The target is Csm2, a CRISPR system Cms protein from Pseudomonadota, and the sequence used here may cover only one domain of it. Its binding site is a mostly helical surface on which nonpolar and aromatic side chains lie among lysines and arginines.

Target sequence: MAQPHQQGRSNPQRREEAPRQQADIGWRNSIRFASPDAELFNGIAKEAAQGVARSDAYRNKPTQLRRFYDELLLWETRVSQQPLEAQAAKFAECLPFIRMLNAKAAYADGRKLVDRTFVDLMQHTLSEVTNPQTLTTCKYFWEAFMGFYKQERQD

Starting sequence of the 64-residue minibinder: MSRAELIRRLAKLLDEHIDKWFGEESFFEPGNDERDRADLRRALDDFDDYTLQVLYRSLARAQQ

Structure prediction before any mutation:
Amino acid sequence: MAQPHQQGRSNPQRREEAPRQQADIGWRNSIRFASPDAELFNGIAKEAAQGVARSDAYRNKPTQLRRFYDELLLWETRVSQQPLEAQAAKFAECLPFIRMLNAKAAYADGRKLVDRTFVDLMQHTLSEVTNPQTLTTCKYFWEAFMGFYKQERQD
Amino acid sequence: MSRAELIRRLAKLLDEHIDKWFGEESFFEPGNDERDRADLRRALDDFDDYTLQVLYRSLARAQQ
């Protein structure tokens, strides 16, 4: 297979994908921060919270997910505290550390603290963060998510 | 320093940083240095060179 794929060889990468076992596939299409849906902080965040809460019985404890939210909040606050005209520069300065949350999530998944569903949600939401406004929207999404998540998981 | 070497060094620093960030009692499974660092190197491979350098300098300085 000279590529990821099919004819003449077969395989796995691009085309032969194992069925994704994600109950949360719909959330990727509806979670957008540049042009937010009216339900982004309500029905959409609730559906995402239900998906993560139901994907694993032991991982994704609320206290662990809150660590990620608290760090995202820290970075959003550092940007939003700047005068409006300075926010783009501050965002660019903070972006590497915001993206580092993906590495922390991958690490936690490898140590069975969170699961792939949470990692994928974190990666998708951070990929929507491209400027100070989408960073603020991302923070509000996770704030709503955590509120609904507490209703789903109380351990 | 090459990109590959930067990623290897950064994965070591991140392994230590993240372990402290979560605390020992948080983890469901004990650490495995090779697996943990491999997972981190894969996550870091999505970052551009500038981002890797910023993270490395910040974490290396905090290690001092």

All structures and binding effects described here are predicted by computation, and none is measured.

In the starting model, binder helix 1 lies against target R67, F68, K104 and Y107, and the loop after it reaches target R111, K112 and L113. Binder helix 2 passes over target A103 and Y107, while helix 3 covers target P96, F97 and M100. Each variant is made from, and compared with, the reference: the best design so far, initially the starting sequence.

E29R, in the binder loop after helix 1, is computed to be strongly unfavorable. The glutamate forms a salt bridge with target K112, and its backbone hydrogen bonds to that of target R111. The arginine variant has no reliable pose, so its contacts are unknown, but placing a positive charge beside two basic residues plausibly turns attraction into repulsion.

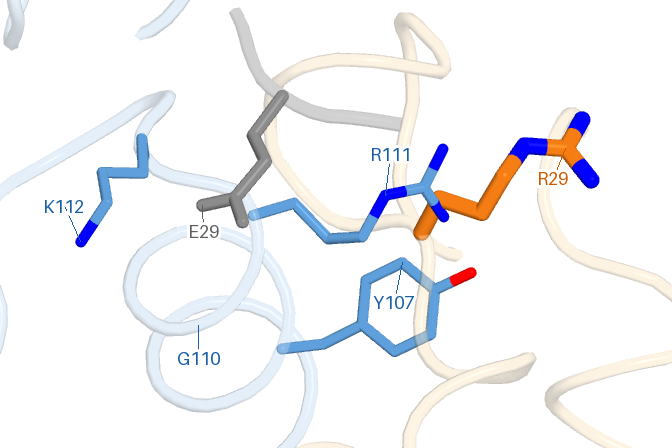
E29R overlaid on the reference pose near target R111 and K112, with the old side chain in gray, the new one in orange and target residues in blue. Only one of the repeated predictions is pictured each time, with dashes for its possible hydrogen bonds; the text goes by what most predictions agree on, which may be fewer bonds.

With L40I in helix 2 and L55G in helix 3, predicted binding is weaker. Binder L40 rests on target A103 and Y107, and binder L55 on target P96, F97 and M100. The variant cannot be placed with confidence. Glycine removes a nonpolar side chain and tends to destabilize helices, while isoleucine changes the packing shape, so either edit could contribute.

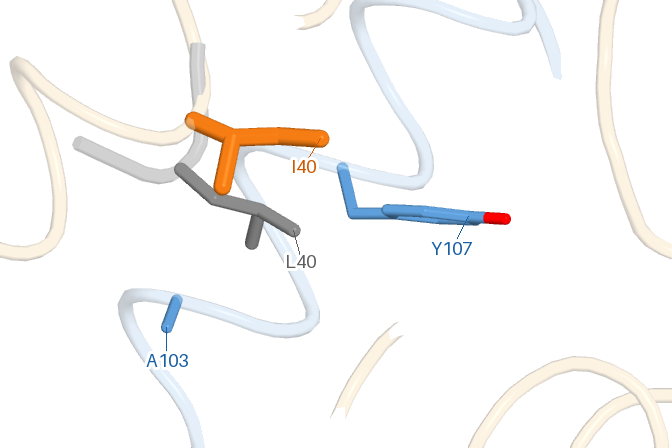
L40I superimposed on the reference pose beside target A103 and Y107.

V54W, in helix 3, ranks far lower. The valine sits against target P96 and F97, whereas the tryptophan variant gives no dependable binding geometry. Both side chains are hydrophobic, so the likely difficulty is size: an indole ring may not fit where this helix approaches the target.

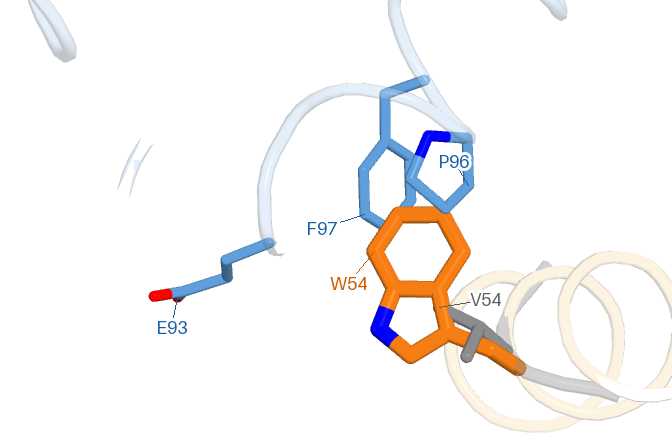
V54W laid onto the reference pose, with target E93, P96 and F97.

The modelled interaction gets much weaker with W21S in helix 1. The tryptophan packs against target R67, F68, E71 and K104 and hydrogen bonds to E71, while its backbone accepts a hydrogen bond from R67. The serine variant's position is uncertain. Serine is probably too small to replace either the broad ring surface or the reach to target E71.

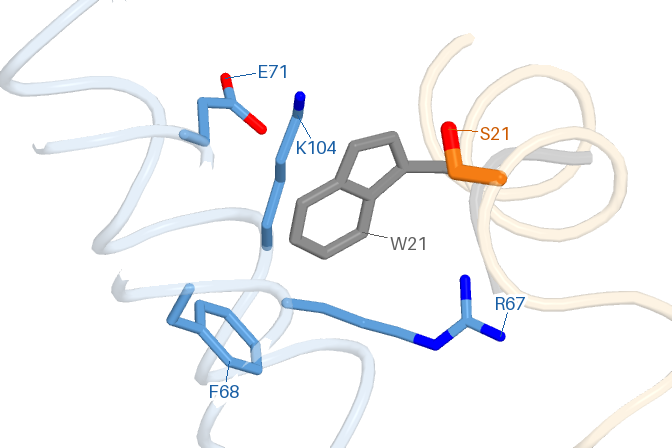
W21S among target R67, F68, E71 and K104.

Combining D36L in helix 2 with L55R in helix 3 makes predicted binding much weaker. Binder D36 lies against target Y107 and forms a salt bridge with R111, and binder L55 covers the nonpolar patch around target F97. No trustworthy pose emerges. One edit removes a paired charge and the other brings a charge to a hydrophobic surface, but their effects cannot be separated here.

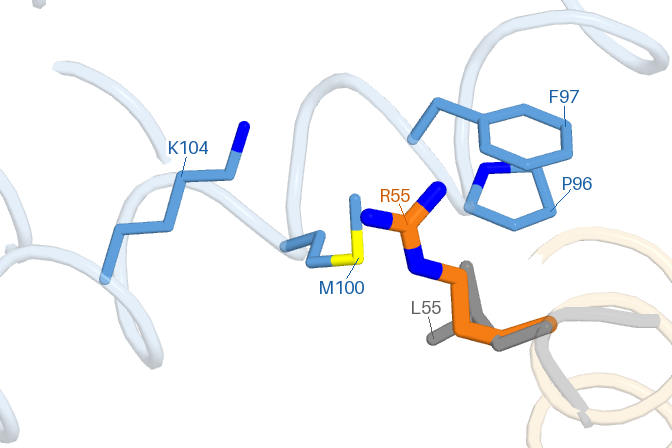
L55R overlaid on the reference pose near target P96, F97, M100 and K104.

The loop edit F27Y is computed to be unfavorable. The phenylalanine nestles among target Y107, R111 and L113, and the tyrosine variant is not placed well enough to assign contacts. Since the only addition is a hydroxyl, this spot may lack the room or the hydrogen-bonding partner that the group needs.

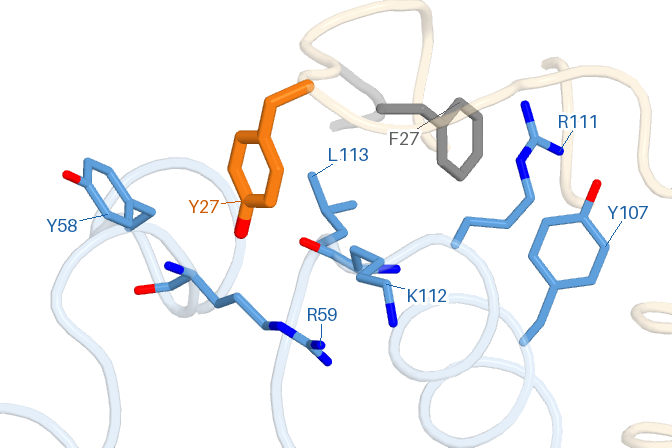
F27Y on the reference pose, with target residues including Y107, R111 and L113.

L55I, in helix 3, ranks far below the reference. Leucine contacts target P96, F97 and M100, while the isoleucine variant has no well-defined pose. The two are isomers, so hydrophobicity alone seems insufficient. Isoleucine branches closer to the backbone, which may spoil the fit to this patch or the packing of the helix itself.

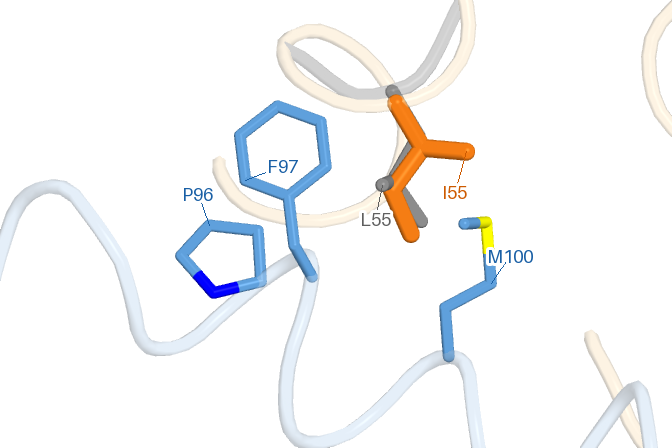
L55I superimposed on the reference pose against target P96, F97 and M100.

D39I, in helix 2, makes predicted binding much stronger. The aspartate only grazes target A106 and G110, whereas isoleucine packs against A106. Alanine and glycine offer no side-chain partner for a carboxylate, so a nonpolar residue probably covers this surface without the cost of stripping water from a charge. The D39I variant becomes the reference.

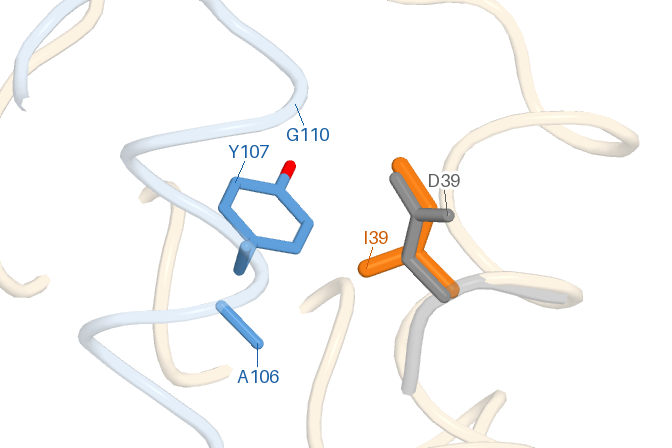
D39I beside target A106, Y107 and G110.

On this background, the loop edit E29K is computed to be strongly unfavorable. The glutamate lies against target R111 and K112, with backbone hydrogen bonding to R111. Lysine loses these interactions and just brushes R111. As with arginine, repulsion from the basic target loop is a reasonable explanation.

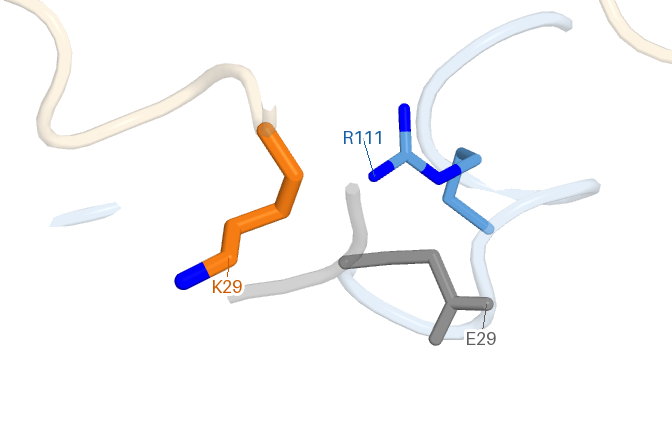
E29K near target R111, with the reference binder laid onto the variant's pose.

A variant carrying both F27L and E29R in the loop ranks far lower. Of the phenylalanine's contacts with target Y107, R111 and L113, leucine keeps only L113. Binder R29 retains a backbone hydrogen bond to target R111 but loses the glutamate's packing. Helix 1 also gives up hydrogen bonds from H17 to target K104 and from D19 to target Y107. E29R was already costly alone, so the share due to F27L is unclear.

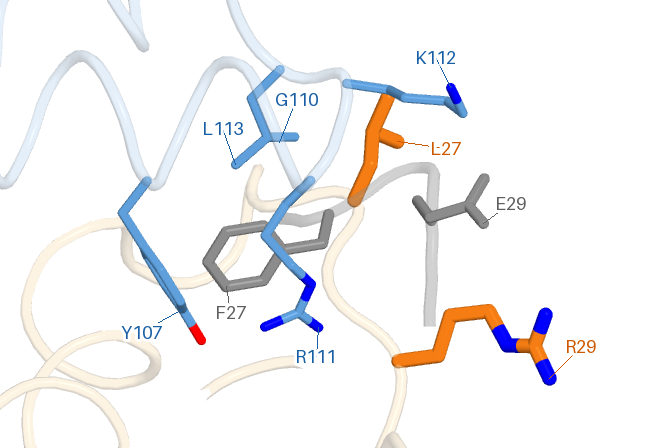
F27L and E29R with target Y107, R111, K112 and L113.

With I39M in helix 2, the modelled interaction gets much weaker. Methionine keeps the contact with target A106 and adds G110, and binder F28 picks up a contact with target Y58. The contacts therefore do not explain the loss. One possibility is that compact isoleucine suits this surface better than a longer, flexible chain that must be immobilized on binding.

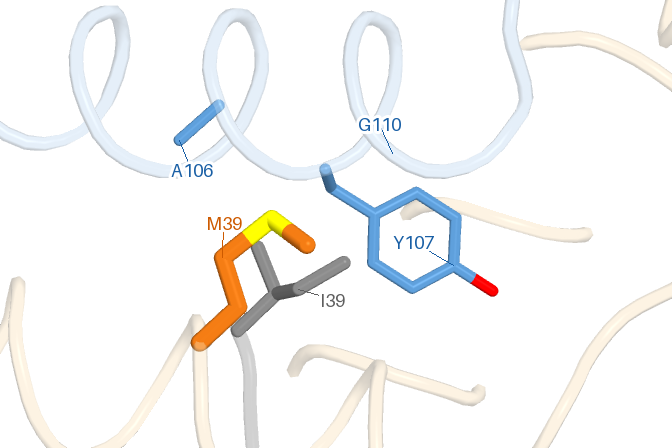
I39M next to target A106, Y107 and G110.

Predicted binding is weaker after the loop edit F28R. The phenylalanine leans on target K61 in the reference, while arginine instead hydrogen bonds to target Y107 and lies against the like-charged R111. Other loop residues gain hydrogen bonds, including binder E25 to target T63 and Q64, but binder H17, D19 and W21 lose theirs to target K104, Y107 and E71, respectively. The new loop contacts appear to come at the expense of helix 1.

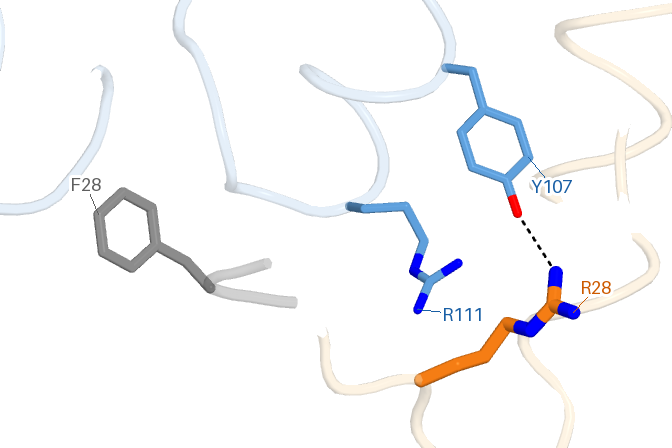
F28R near target Y107 and R111, with the reference binder superimposed on the variant's pose.

D36V, in helix 2, is computed to be highly unfavorable. The aspartate touches target Y107 and pairs with the charge of R111, and the valine variant yields no convincing pose. Valine cannot form that salt bridge and is a modest helix former. Together with the variant containing D36L, this suggests that a nonpolar residue is a poor match here.

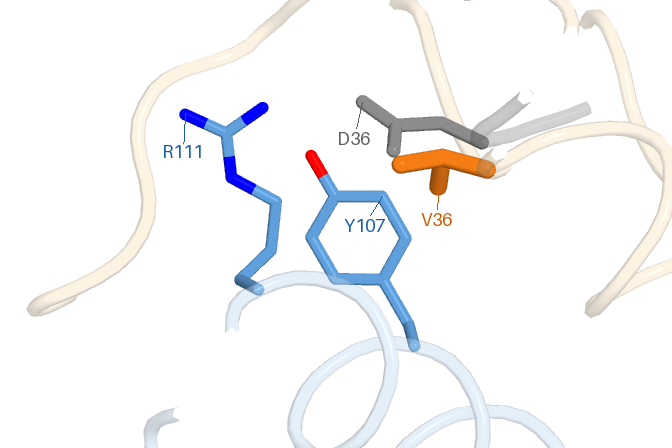
D36V beside target Y107 and R111.

E29W, in the loop, ranks far lower than the reference. The glutamate packs along target R111 and K112 and takes part in backbone hydrogen bonding, while the tryptophan variant's placement is unresolved. Because tryptophan is neutral, repulsion cannot account for every loss at this position. Glutamate itself seems to matter, perhaps through both its negative charge and its fit in the loop.

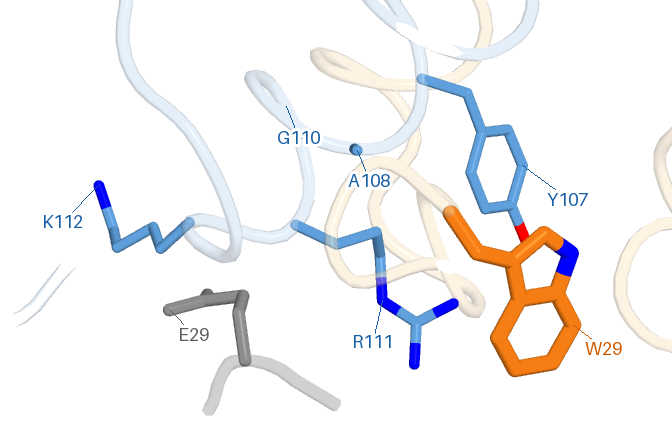
E29W laid onto the reference pose near target Y107, G110, R111 and K112.

With F22M in helix 1 and D45K in helix 2, the modelled interaction gets stronger. The phenylalanine contacts target R67, F68, A108 and L113. Methionine keeps the backbone hydrogen bond to R67 and lies against target Y107 and L113, while binder position 45 has no persistent target contact before or after. Binder S26 gains a backbone hydrogen bond to target R111, but binder D19 loses its hydrogen bond to target Y107 and binder D36 its salt bridge. These mixed changes do not clearly explain the gain, and neither edit can be credited alone. Both are carried into the new reference.

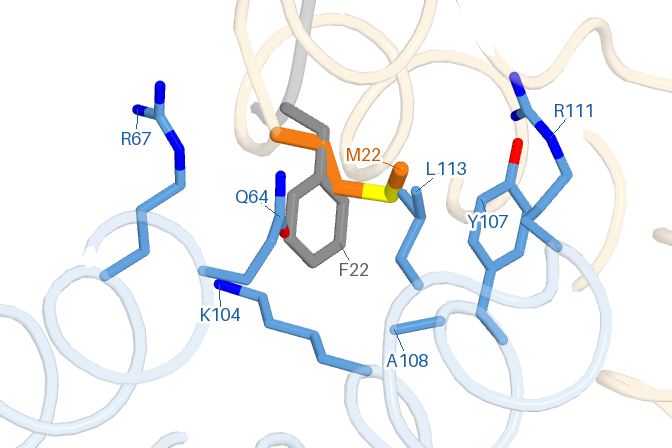
F22M among target residues including R67, Y107, A108 and L113.

D15K, in helix 1, is computed to be strongly favorable. Lysine hydrogen bonds to target Y107, as the aspartate does, although it brings a positive charge close to target R111. Binder D19 regains its hydrogen bond to target Y107, and binder M22 and S26 trade their contacts around target Y107, R111 and L113 for contacts with R67. The lysine's own contacts do not explain so large a gain. It may instead help helix 1 settle, since a lysine one turn from binder D19 replaces a repulsive pair of acids with opposite charges. This variant becomes the reference.

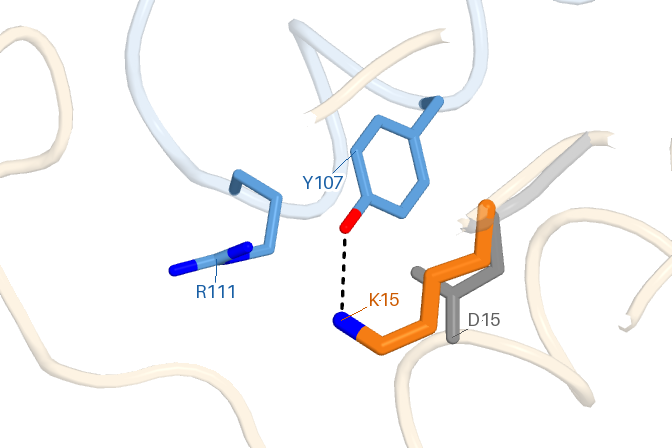
D15K with target Y107 and R111.

L40V in helix 2 together with S58H in helix 3 leaves predicted binding about the same. Valine touches target Y107 as leucine does, and histidine takes over serine's contact with target F97. Elsewhere, binder M22 and I39 gain packing, while binder K15 and D36 lose hydrogen bonds to target Y107. The edits may each be tolerated or may offset one another, and neither is kept.

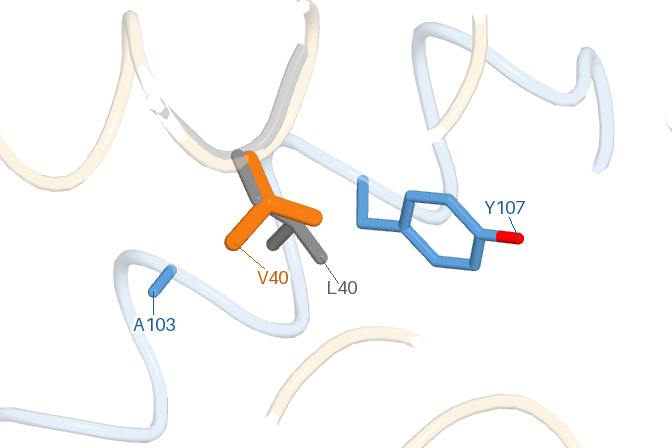
L40V near target A103 and Y107.

The variant with F28D in the loop and Y50E in helix 3 ranks about level with the reference. Binder F28 only skims target K61, and binder Y50 is similarly marginal at target P96. Neither acidic replacement makes a lasting contact, which fits two positions at the rim that contribute little in this pose. The reference is unchanged.

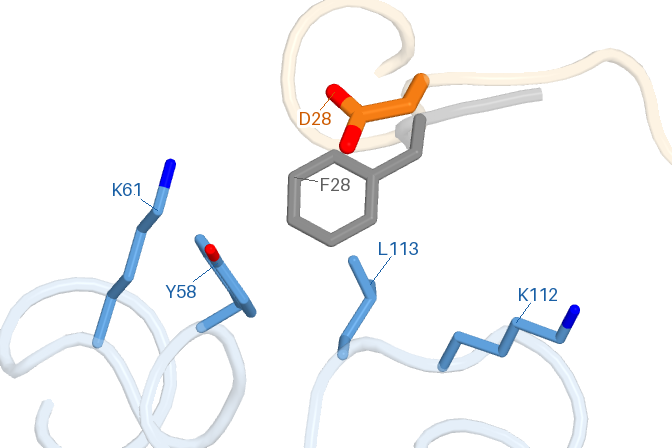
F28D with target Y58, K61, K112 and L113.

I18W, in helix 1, makes the modelled interaction much weaker. Isoleucine packs against target K104 and Y107, and tryptophan extends this to M100 and A103. However, binder H17 loses its hydrogen bond to target K104, binder F27 leaves target Y107, and binder M22 shifts from target R67 toward Y107 and A108. The larger ring probably disturbs its neighbors more than its added contacts repay.

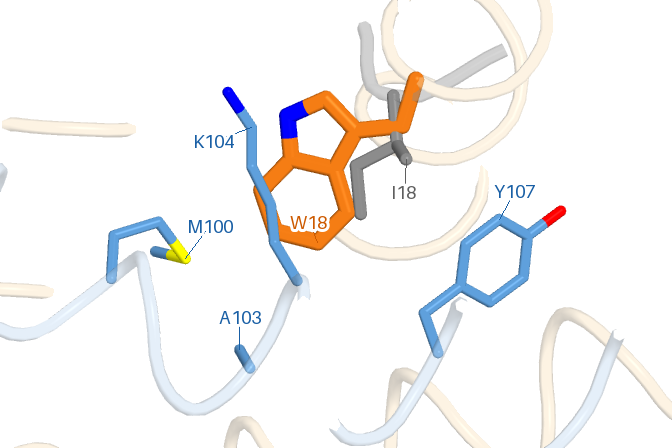
I18W against target M100, A103, K104 and Y107.

The best design overall carries D15K, F22M, D39I and D45K. It ranks far higher than the start, and its interface is predicted with confidence.

Final sequence: MSRAELIRRLAKLLKEHIDKWMGEESFFEPGNDERDRAILRRALKDFDDYTLQVLYRSLARAQQ

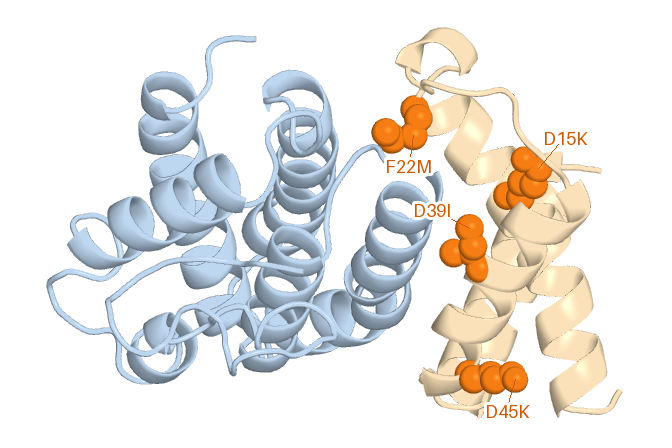
The final complex, with the target in pale blue, the binder in pale orange and the side chains that differ from the start as orange spheres.

The predictions favor a binder that surrounds target Y107 with closely fitted nonpolar side chains and offers acids to the neighboring R111 and K112. Binder I18, F27 and L40 supply that packing. In the final model, binder D19 and D36 form salt bridges with target R111, and binder E29 with target K112. On helix 1, W21 provides a large aromatic surface and a hydrogen bond to target E71, lysine is preferred to aspartate at position 15, and M22 is supported only in combination with K45. Binder position 39 does best with isoleucine, facing target A106 and G110, while binder V54 and L55 suit the hydrophobic patch around target F97.

The same predictions argue against basic or bulky aromatic residues at binder position 29, nonpolar residues at 36, arginine at 28, a small side chain at 21, and tryptophan at 18 or 54. Even the conservative edits F27Y, I39M and L55I weaken predicted binding, so shape appears to matter as well as chemical class. The paired edits at binder positions 40 and 58, and at 28 and 50, suggest that there is more room for variation at those sites.